Client: The target is a HEPN domain-containing protein from Thermoproteaceae, and the site is a mostly helical surface. The design is a 92-residue minibinder.

Target: MERRSIYSGARSCYAEKEGVYVESGAMDLAKAAAHLYLHMLDLERGYTYDHDCARVKMTPELFEARSKYLVKLCREQGGRDCDEIEKLVDYVLKNFELPPWAMELAKKKLVRISRLL

Starting binder: MIEELIEKLKNGEATDEDAEELEELIEEVARENVQEAKKYFKQLIELALKLLDSNDPKERKFGFELARIVFNAFPILLPRLEKEAAESGESQ

Folding the sequences together gives this model.
């Protein structure tokens, strides 16, 4: 029997999905960088969650599909950095790491959010 | 609770499950109490920026987990911040 958490009956999987892809506006390069890093962590631990919050195996194929989906989502939303996100996705799929400039963009977005508080 | 989880992250003692729990709690506060959420967002951002600059890959990992929390939860907070600003503008 796997470890049980008092947390596990919560809305986290669905709320995260709704908050990130539905409510948050168009995909941008900083969001893509954060999502790619977290996908790499899921690949390392070996599992992630599906749309029904069921735990599923995180395979290299699923990692690739979810990473490429960031580009598709960007284009469907009319986002502005979609070509650059595609280049970032290609880099991560090849190298399994973020380039340094993607980390700097994530930091810049954190600063921008801080200034809006 | 939230502050205990933040302290665990600061000390490098947090698990992935702790980070997931923190995210849910932050999202709940963002829905329920704008002023308290602003306080936590400031703390999380400050910590994430410090961890992302670390030479330790483990610290950078936690920095990105905090960034994810902020990026995922901020869209919940943003319309409430905008509503607050509009109400302040009306009192001009």
């Amino acid at each position: 029997m796997e470890r049980r958490s008092i947390y596990s009956g919560a809305r986290s999987c669905y709320a995260e999905k709704e908050g990130v892809y539905v409510e948050s506006g168009a995909m941008d390069l900083a969001k893509a960088a954060a999502h790619l890093y977290l996908h790499m962590l899921d690949l390392e631990r070996g599992y992630t969650y599906d749309h029904d919050c069921a735990r599923v195996k995180m395979t290299p194929e699923l990692f690739e599909a979810r990473s490429k989906y960031l580009v598709k989502l960007c284009r469907e939303q009319g986002g502005r950095d979609c070509d650059e996100i595609e280049k970032l996705v290609d880099y991560v799929l090849k190298n399994f790491e973020l380039p340094p400039w993607a980390m700097e963009l994530a930091k810049k977005k954190l600063v921008r959010i801080s200034r809006l508080l | 609770m939230i502050e205990e989880l933040i302290e665990k992250l600061k000390n490098g003692e947090a698990t992935d499950e702790d980070a997931e729990e923190l995210e849910e709690l932050i999202e709940e506060v963002a829905r329920e109490n704008v002023q308290e959420a602003k306080k936590y967002f400031k703390q999380l951002i400050e910590l994430a920026l410090k961890l992302l600059d670390s030479n330790d890959p483990k610290e950078r990992k936690f920095g990105f987990e905090l960034a994810r929390i902020v990026f995922n939860a901020f869209p919940i907070l943003l319309p409430r911040l905008e509503k607050e600003a509009a109400e302040s503008g009306e009192s001009q």

Consultant: The binder's third and fourth helices lie against two target stretches, around Tyr37 to Leu41 and Met103 to Leu117. All structures and binding effects here are computed and would need experiments to confirm them.

Client: The opening round takes binder Ile45 to Leu and Leu49 to Gln, in helix 3. Ile45 touches target Leu110, Ile113 and Ser114; Leu49 touches Lys107, Leu110 and Val111. Is the interaction likely to be reinforced?

Consultant: No, likely undermined severely, so the start remains our baseline, the best design so far. The variant cannot be placed reliably on the target. Reshaping one hydrophobic side chain and making another polar may spoil the fit, but neither mutation can be blamed alone.

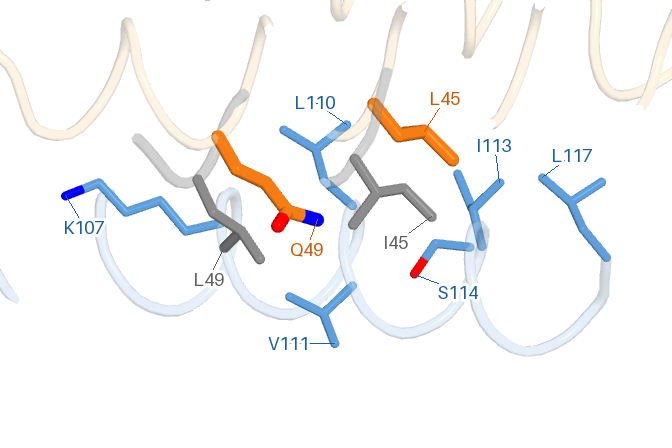
Ile45 to Leu and Leu49 to Gln near target Leu110 and Ile113, with old side chains gray, new ones orange and target residues blue. The close-ups each come from a single predicted structure, whose polar contacts are dashed; a bond that most other predictions lack is treated as absent in the text.

Client: Binder Lys61, in helix 4, rests against target Leu41. Tell me whether Lys61 to Tyr binds better or worse than the baseline.

Consultant: Better, by prediction, and it is kept. The binder shifts, and the tyrosine meets target Leu38 as well as Leu41. A ring probably covers these leucines better than a flexible, charged chain.

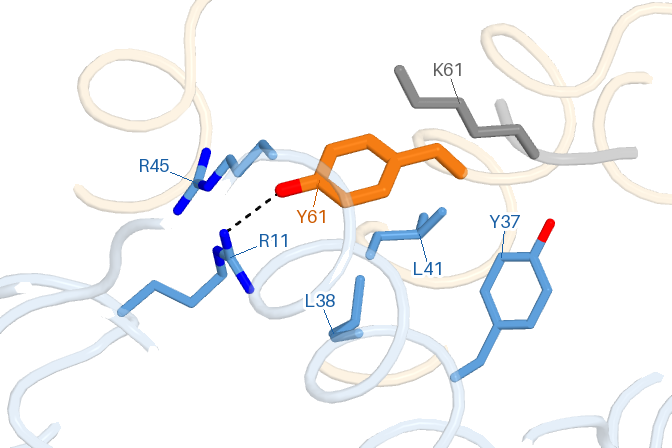
Lys61 to Tyr beside target Leu38 and Leu41.

Client: In helix 2, binder Glu20 now touches target Ala10. Your verdict on Glu20 to Phe: tighter, looser or the same?

Consultant: Much tighter, as modelled, making this the baseline. Phe20 lies against target Cys13 and Tyr49, and binder Tyr61 gains a hydrogen bond to target Asp42. The ring plausibly buries surface that suits a carboxylate poorly.

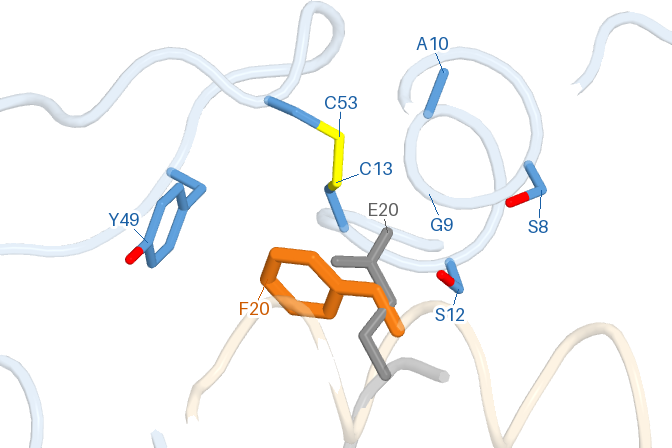
Glu20 to Phe with target Ala10, Cys13 and Tyr49.

Client: Binder Arg60, in helix 4, has no lasting partner. How would binding shift with Arg60 to Trp?

Consultant: It would probably not shift, so arginine stays. Tryptophan reaches target Tyr37 and Met103, and further contacts appear elsewhere. They don't explain why nothing is gained.

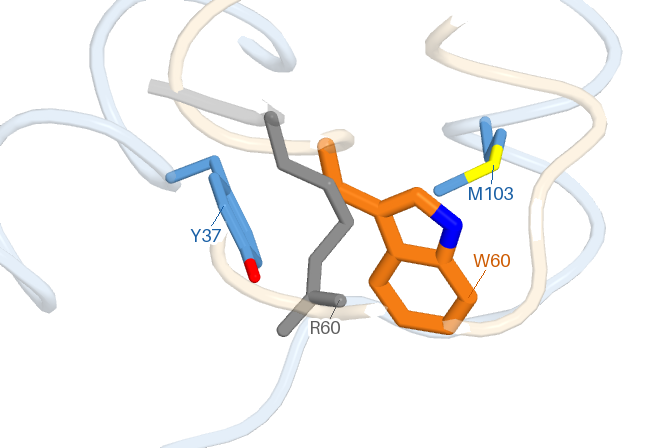
Arg60 to Trp near target Tyr37 and Met103.

Client: Also in helix 4, binder Phe71 sits among target Ala30, Lys31, Ala34, Ala106, Lys109, Leu110 and Ile113, while Pro75 meets target Ser24 and Gly25. Does Phe71 to Leu with Pro75 to Thr favour binding or disfavour it?

Consultant: Disfavours it, the predictions say, and both are dropped. Leu71 retains only target Ala30, Lys31 and Lys109, Thr75 only Ser24, and binder Ile76 leaves target Glu23. Thinner packing may be responsible, though this round cannot separate the mutations.

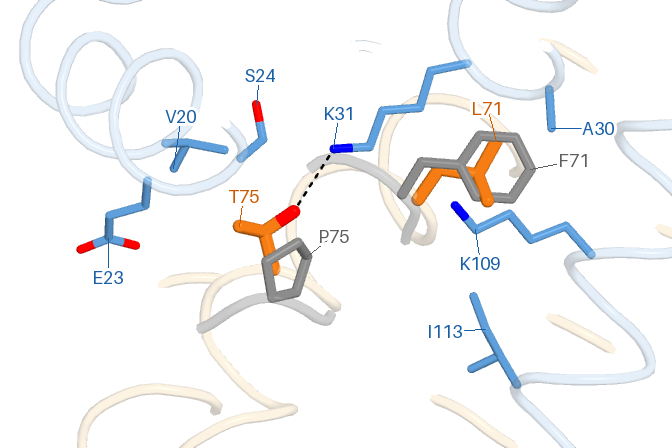
Phe71 to Leu and Pro75 to Thr near target Ser24, Lys31 and Lys109.

Client: Binder Tyr61 now covers target Leu38 and Leu41 and hydrogen-bonds to Asp42 and Arg45. Is Tyr61 to Glu likely to reinforce the interaction?

Consultant: No, it likely undermines it badly, so tyrosine stays. The binder shifts, with glutamate touching target Tyr37 and Leu41 and lying close to target Glu44. Repulsion between those negative charges probably compounds the loss of the ring and its hydrogen bonds.

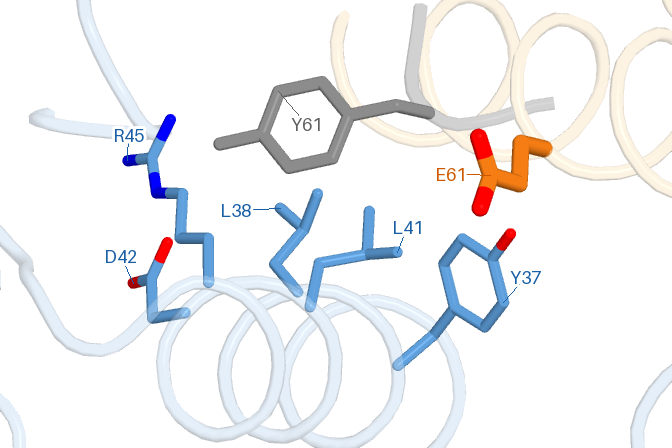
Tyr61 to Glu among target Leu41, Asp42 and Arg45.

Client: Take binder Arg60 to Phe with Tyr61 to Met, replacing the unpartnered arginine and that same hydrogen-bonding ring. Is binding better or worse than the baseline?

Consultant: Predicted worse, and neither is kept. Phe60 meets target Tyr37 and Met103, but Met61 holds only target Leu41. I suspect the missing tyrosine contacts, although methionine is not tested alone.

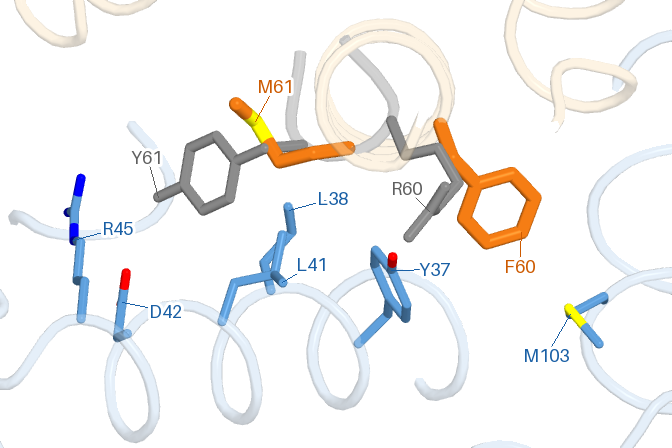
Arg60 to Phe and Tyr61 to Met near target Tyr37, Leu41 and Met103.

Client: Binder Glu27, in helix 2, forms a salt bridge with target Arg11. Phe64, in helix 4, touches target Ala34, Tyr37, Leu38 and Met103. Give a verdict on Glu27 to Asn with Phe64 to Ala: tighter, looser or the same?

Consultant: Tighter, as computed, and both join the baseline. Asn27 has no regular partner, and Ala64 keeps just target Tyr37 and Leu38, so the contacts don't explain the gain. Perhaps the ring crowds the interface, but either mutation could be responsible.

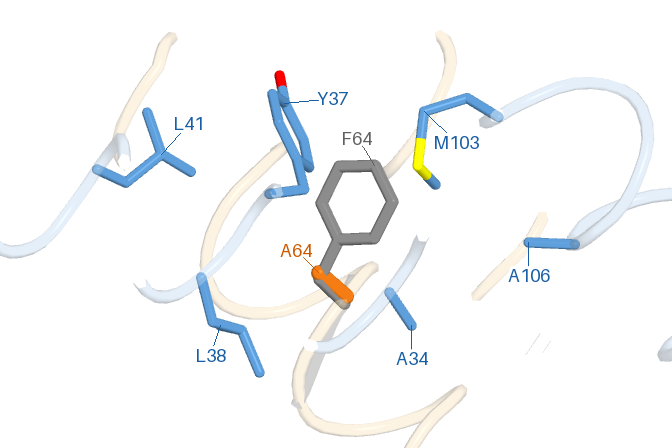
Phe64 to Ala facing target Tyr37, Leu38 and Met103.

Client: Binder Phe71 still nestles between the target helices bearing Ala30 and Leu110, while its neighbour Asn72 grazes target Ser24 and Lys31. How would binding shift with Phe71 to Glu and Asn72 to Thr?

Consultant: It would likely weaken sharply, so the baseline stands. Glu71 touches only target Lys109, and Thr72 skims target Val20 and Ser24. Putting a charge in a largely nonpolar pocket is the likelier cause, though threonine may contribute.

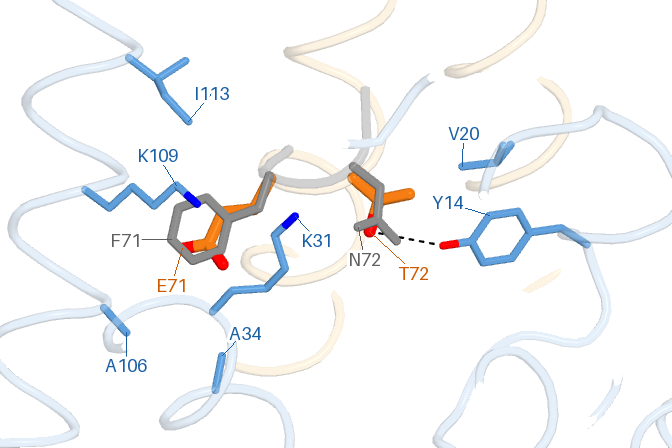
Phe71 to Glu and Asn72 to Thr near target Val20, Lys31 and Lys109.

Client: Binder Val70, in helix 4, leans on target Leu110 and Ile113. Does Val70 to Lys favour binding or disfavour it?

Consultant: It is expected to disfavour it heavily, and valine stays. No dependable bound arrangement emerges. A long, charged side chain presumably cannot settle against these hydrophobic residues without a costly loss of surrounding water.

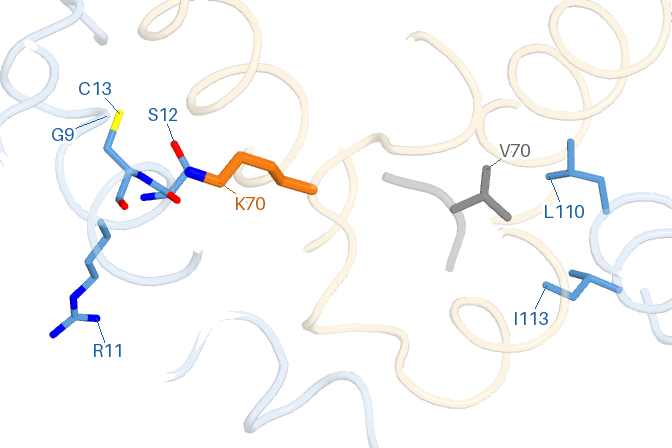
Val70 to Lys, laid onto the earlier design's pose, near target Leu110 and Ile113.

Client: Binder Glu24, in helix 2, forms a salt bridge with target Arg4, and Leu49 still contacts target Lys107, Leu110 and Val111. Is the interaction likely to be reinforced by Glu24 to Trp with Leu49 to Glu?

Consultant: No, likely left as is, and neither carries forward. Trp24 finds target Tyr14, while Glu49 only brushes the leucine's former partners. A gain may offset a loss, or both changes may matter little.

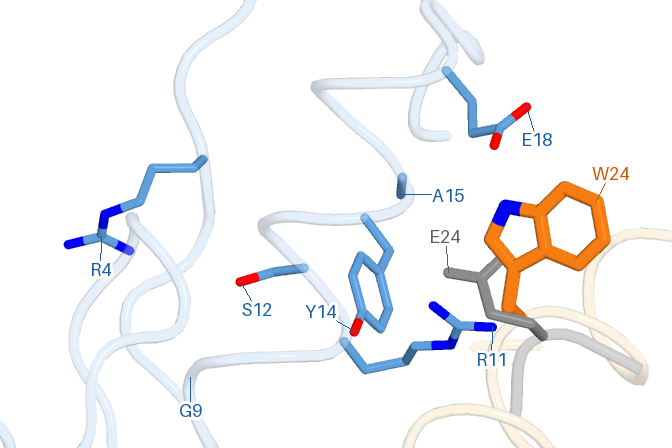
Glu24 to Trp with target Arg4 and Tyr14.

Client: Tell me whether binder Asn72 to Ser, at that light contact with target Ser24 and Lys31, leaves binding better or worse.

Consultant: Neither; predicted binding looks about equal, so asparagine stays. Serine just reaches target Ser24. This position seems too peripheral for a swap between small polar residues to matter.

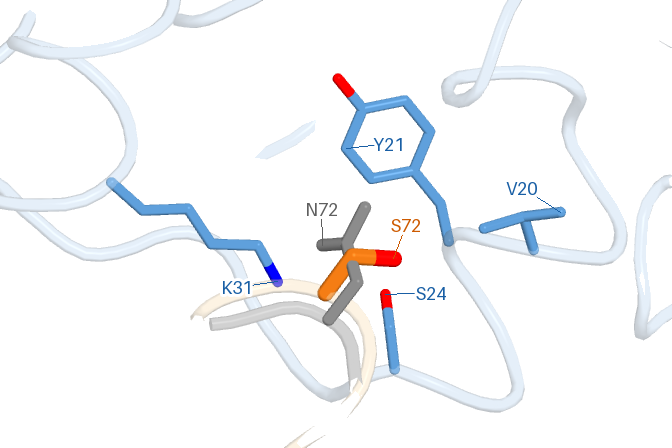
Asn72 to Ser near target Ser24 and Lys31.

Client: Binder Phe74, in helix 4, lies against target Ile113 and Leu116. Your verdict on Phe74 to Trp: tighter, looser or the same?

Consultant: The same, as modelled, and the baseline holds. Tryptophan keeps both contacts and adds target Leu117. There appears to be room for a larger ring, but phenylalanine may already supply the useful packing.

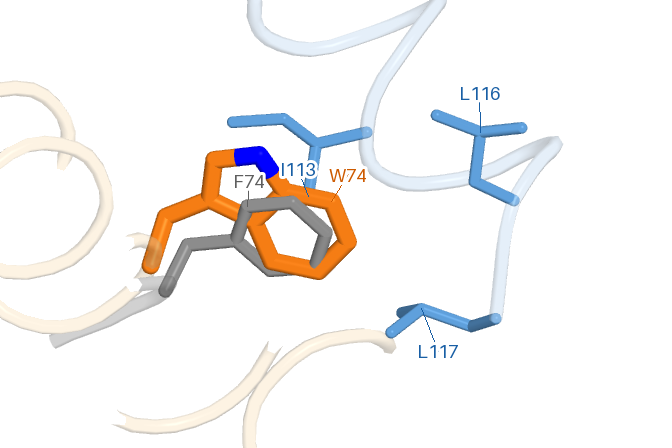
Phe74 to Trp against target Ile113, Leu116 and Leu117.

Client: Binder Glu21, in helix 2, makes no consistent contact, while Arg60 now touches and hydrogen-bonds to target Tyr37. How would binding shift with Glu21 to Lys and Arg60 to Met?

Consultant: Probably not appreciably, so neither is adopted. Lys21 is also unengaged, and Met60 rests on target Tyr37 without the hydrogen bond. That bond may be worth little, or a new one from binder Asn72 to target Lys31 may compensate.

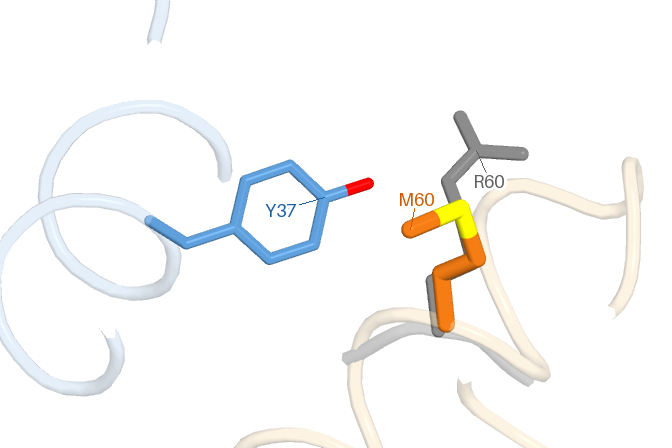
Arg60 to Met beside target Tyr37.

Client: Binder Phe71 currently contacts target Ala30, Lys31, Ala106, Lys109, Leu110 and Ile113. Does Phe71 to Leu, on its own, favour binding or disfavour it?

Consultant: Neither, it seems from the prediction, and phenylalanine stays. Leucine touches target Lys31, Lys109 and Leu110, apparently enough nonpolar contact. That casts suspicion on Pro75 to Thr in the earlier pairing, although the baseline has changed since.

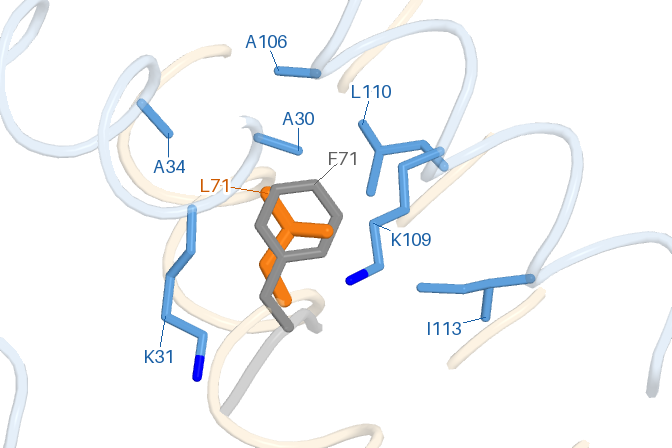
Phe71 to Leu among target Lys31, Lys109 and Leu110.

Client: Binder Glu24 to Arg reverses the charge that pairs with target Arg4. Is that likely to reinforce the interaction?

Consultant: No, it likely leaves it as is, and glutamate stays. Arg24 finds no stable partner, but binder Phe20 gains target Ser12 and Tyr14, and binder Glu23 hydrogen-bonds to that serine. The salt bridge may be dispensable, or these contacts may replace it.

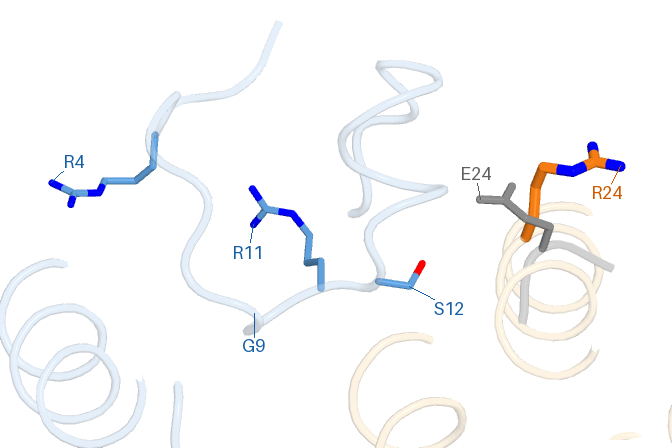
Glu24 to Arg near target Arg4 and Ser12.

Client: Which design ranks highest overall?

Consultant: The one carrying Glu20 to Phe, Glu27 to Asn, Lys61 to Tyr and Phe64 to Ala, predicted to bind far better than the start.

Its sequence: MIEELIEKLKNGEATDEDAFELEELINEVARENVQEAKKYFKQLIELALKLLDSNDPKERYFGAELARIVFNAFPILLPRLEKEAAESGESQ

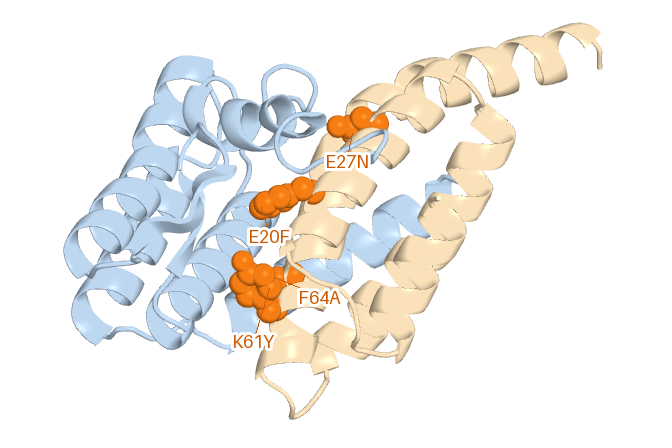
The whole final complex, with the target pale blue, the binder pale orange and side chains that differ from the start as orange spheres.

Client: So what does this target want from a binder?

Consultant: The predictions favour two aromatic anchors: phenylalanine at binder position 20, against target Cys13 and Tyr49, and tyrosine at 61, covering target Leu38 and Leu41 while hydrogen-bonding to Asp42 and Arg45. They also favour a hydrophobic face, with binder Ile45, Val70, Phe71 and Phe74 around target Leu110 and Ile113. Leucine is tolerated at 71 and tryptophan at 74. Binder Ala64 and Asn27 are favoured as a pair, and Pro75 seems worth keeping.

They argue against lysine at binder position 70, glutamate at 61 and probably 71, and Leu45 combined with Gln49. Positions 21, 24, 60 and 72 look more permissive, and added contacts alone do not ensure stronger predicted binding.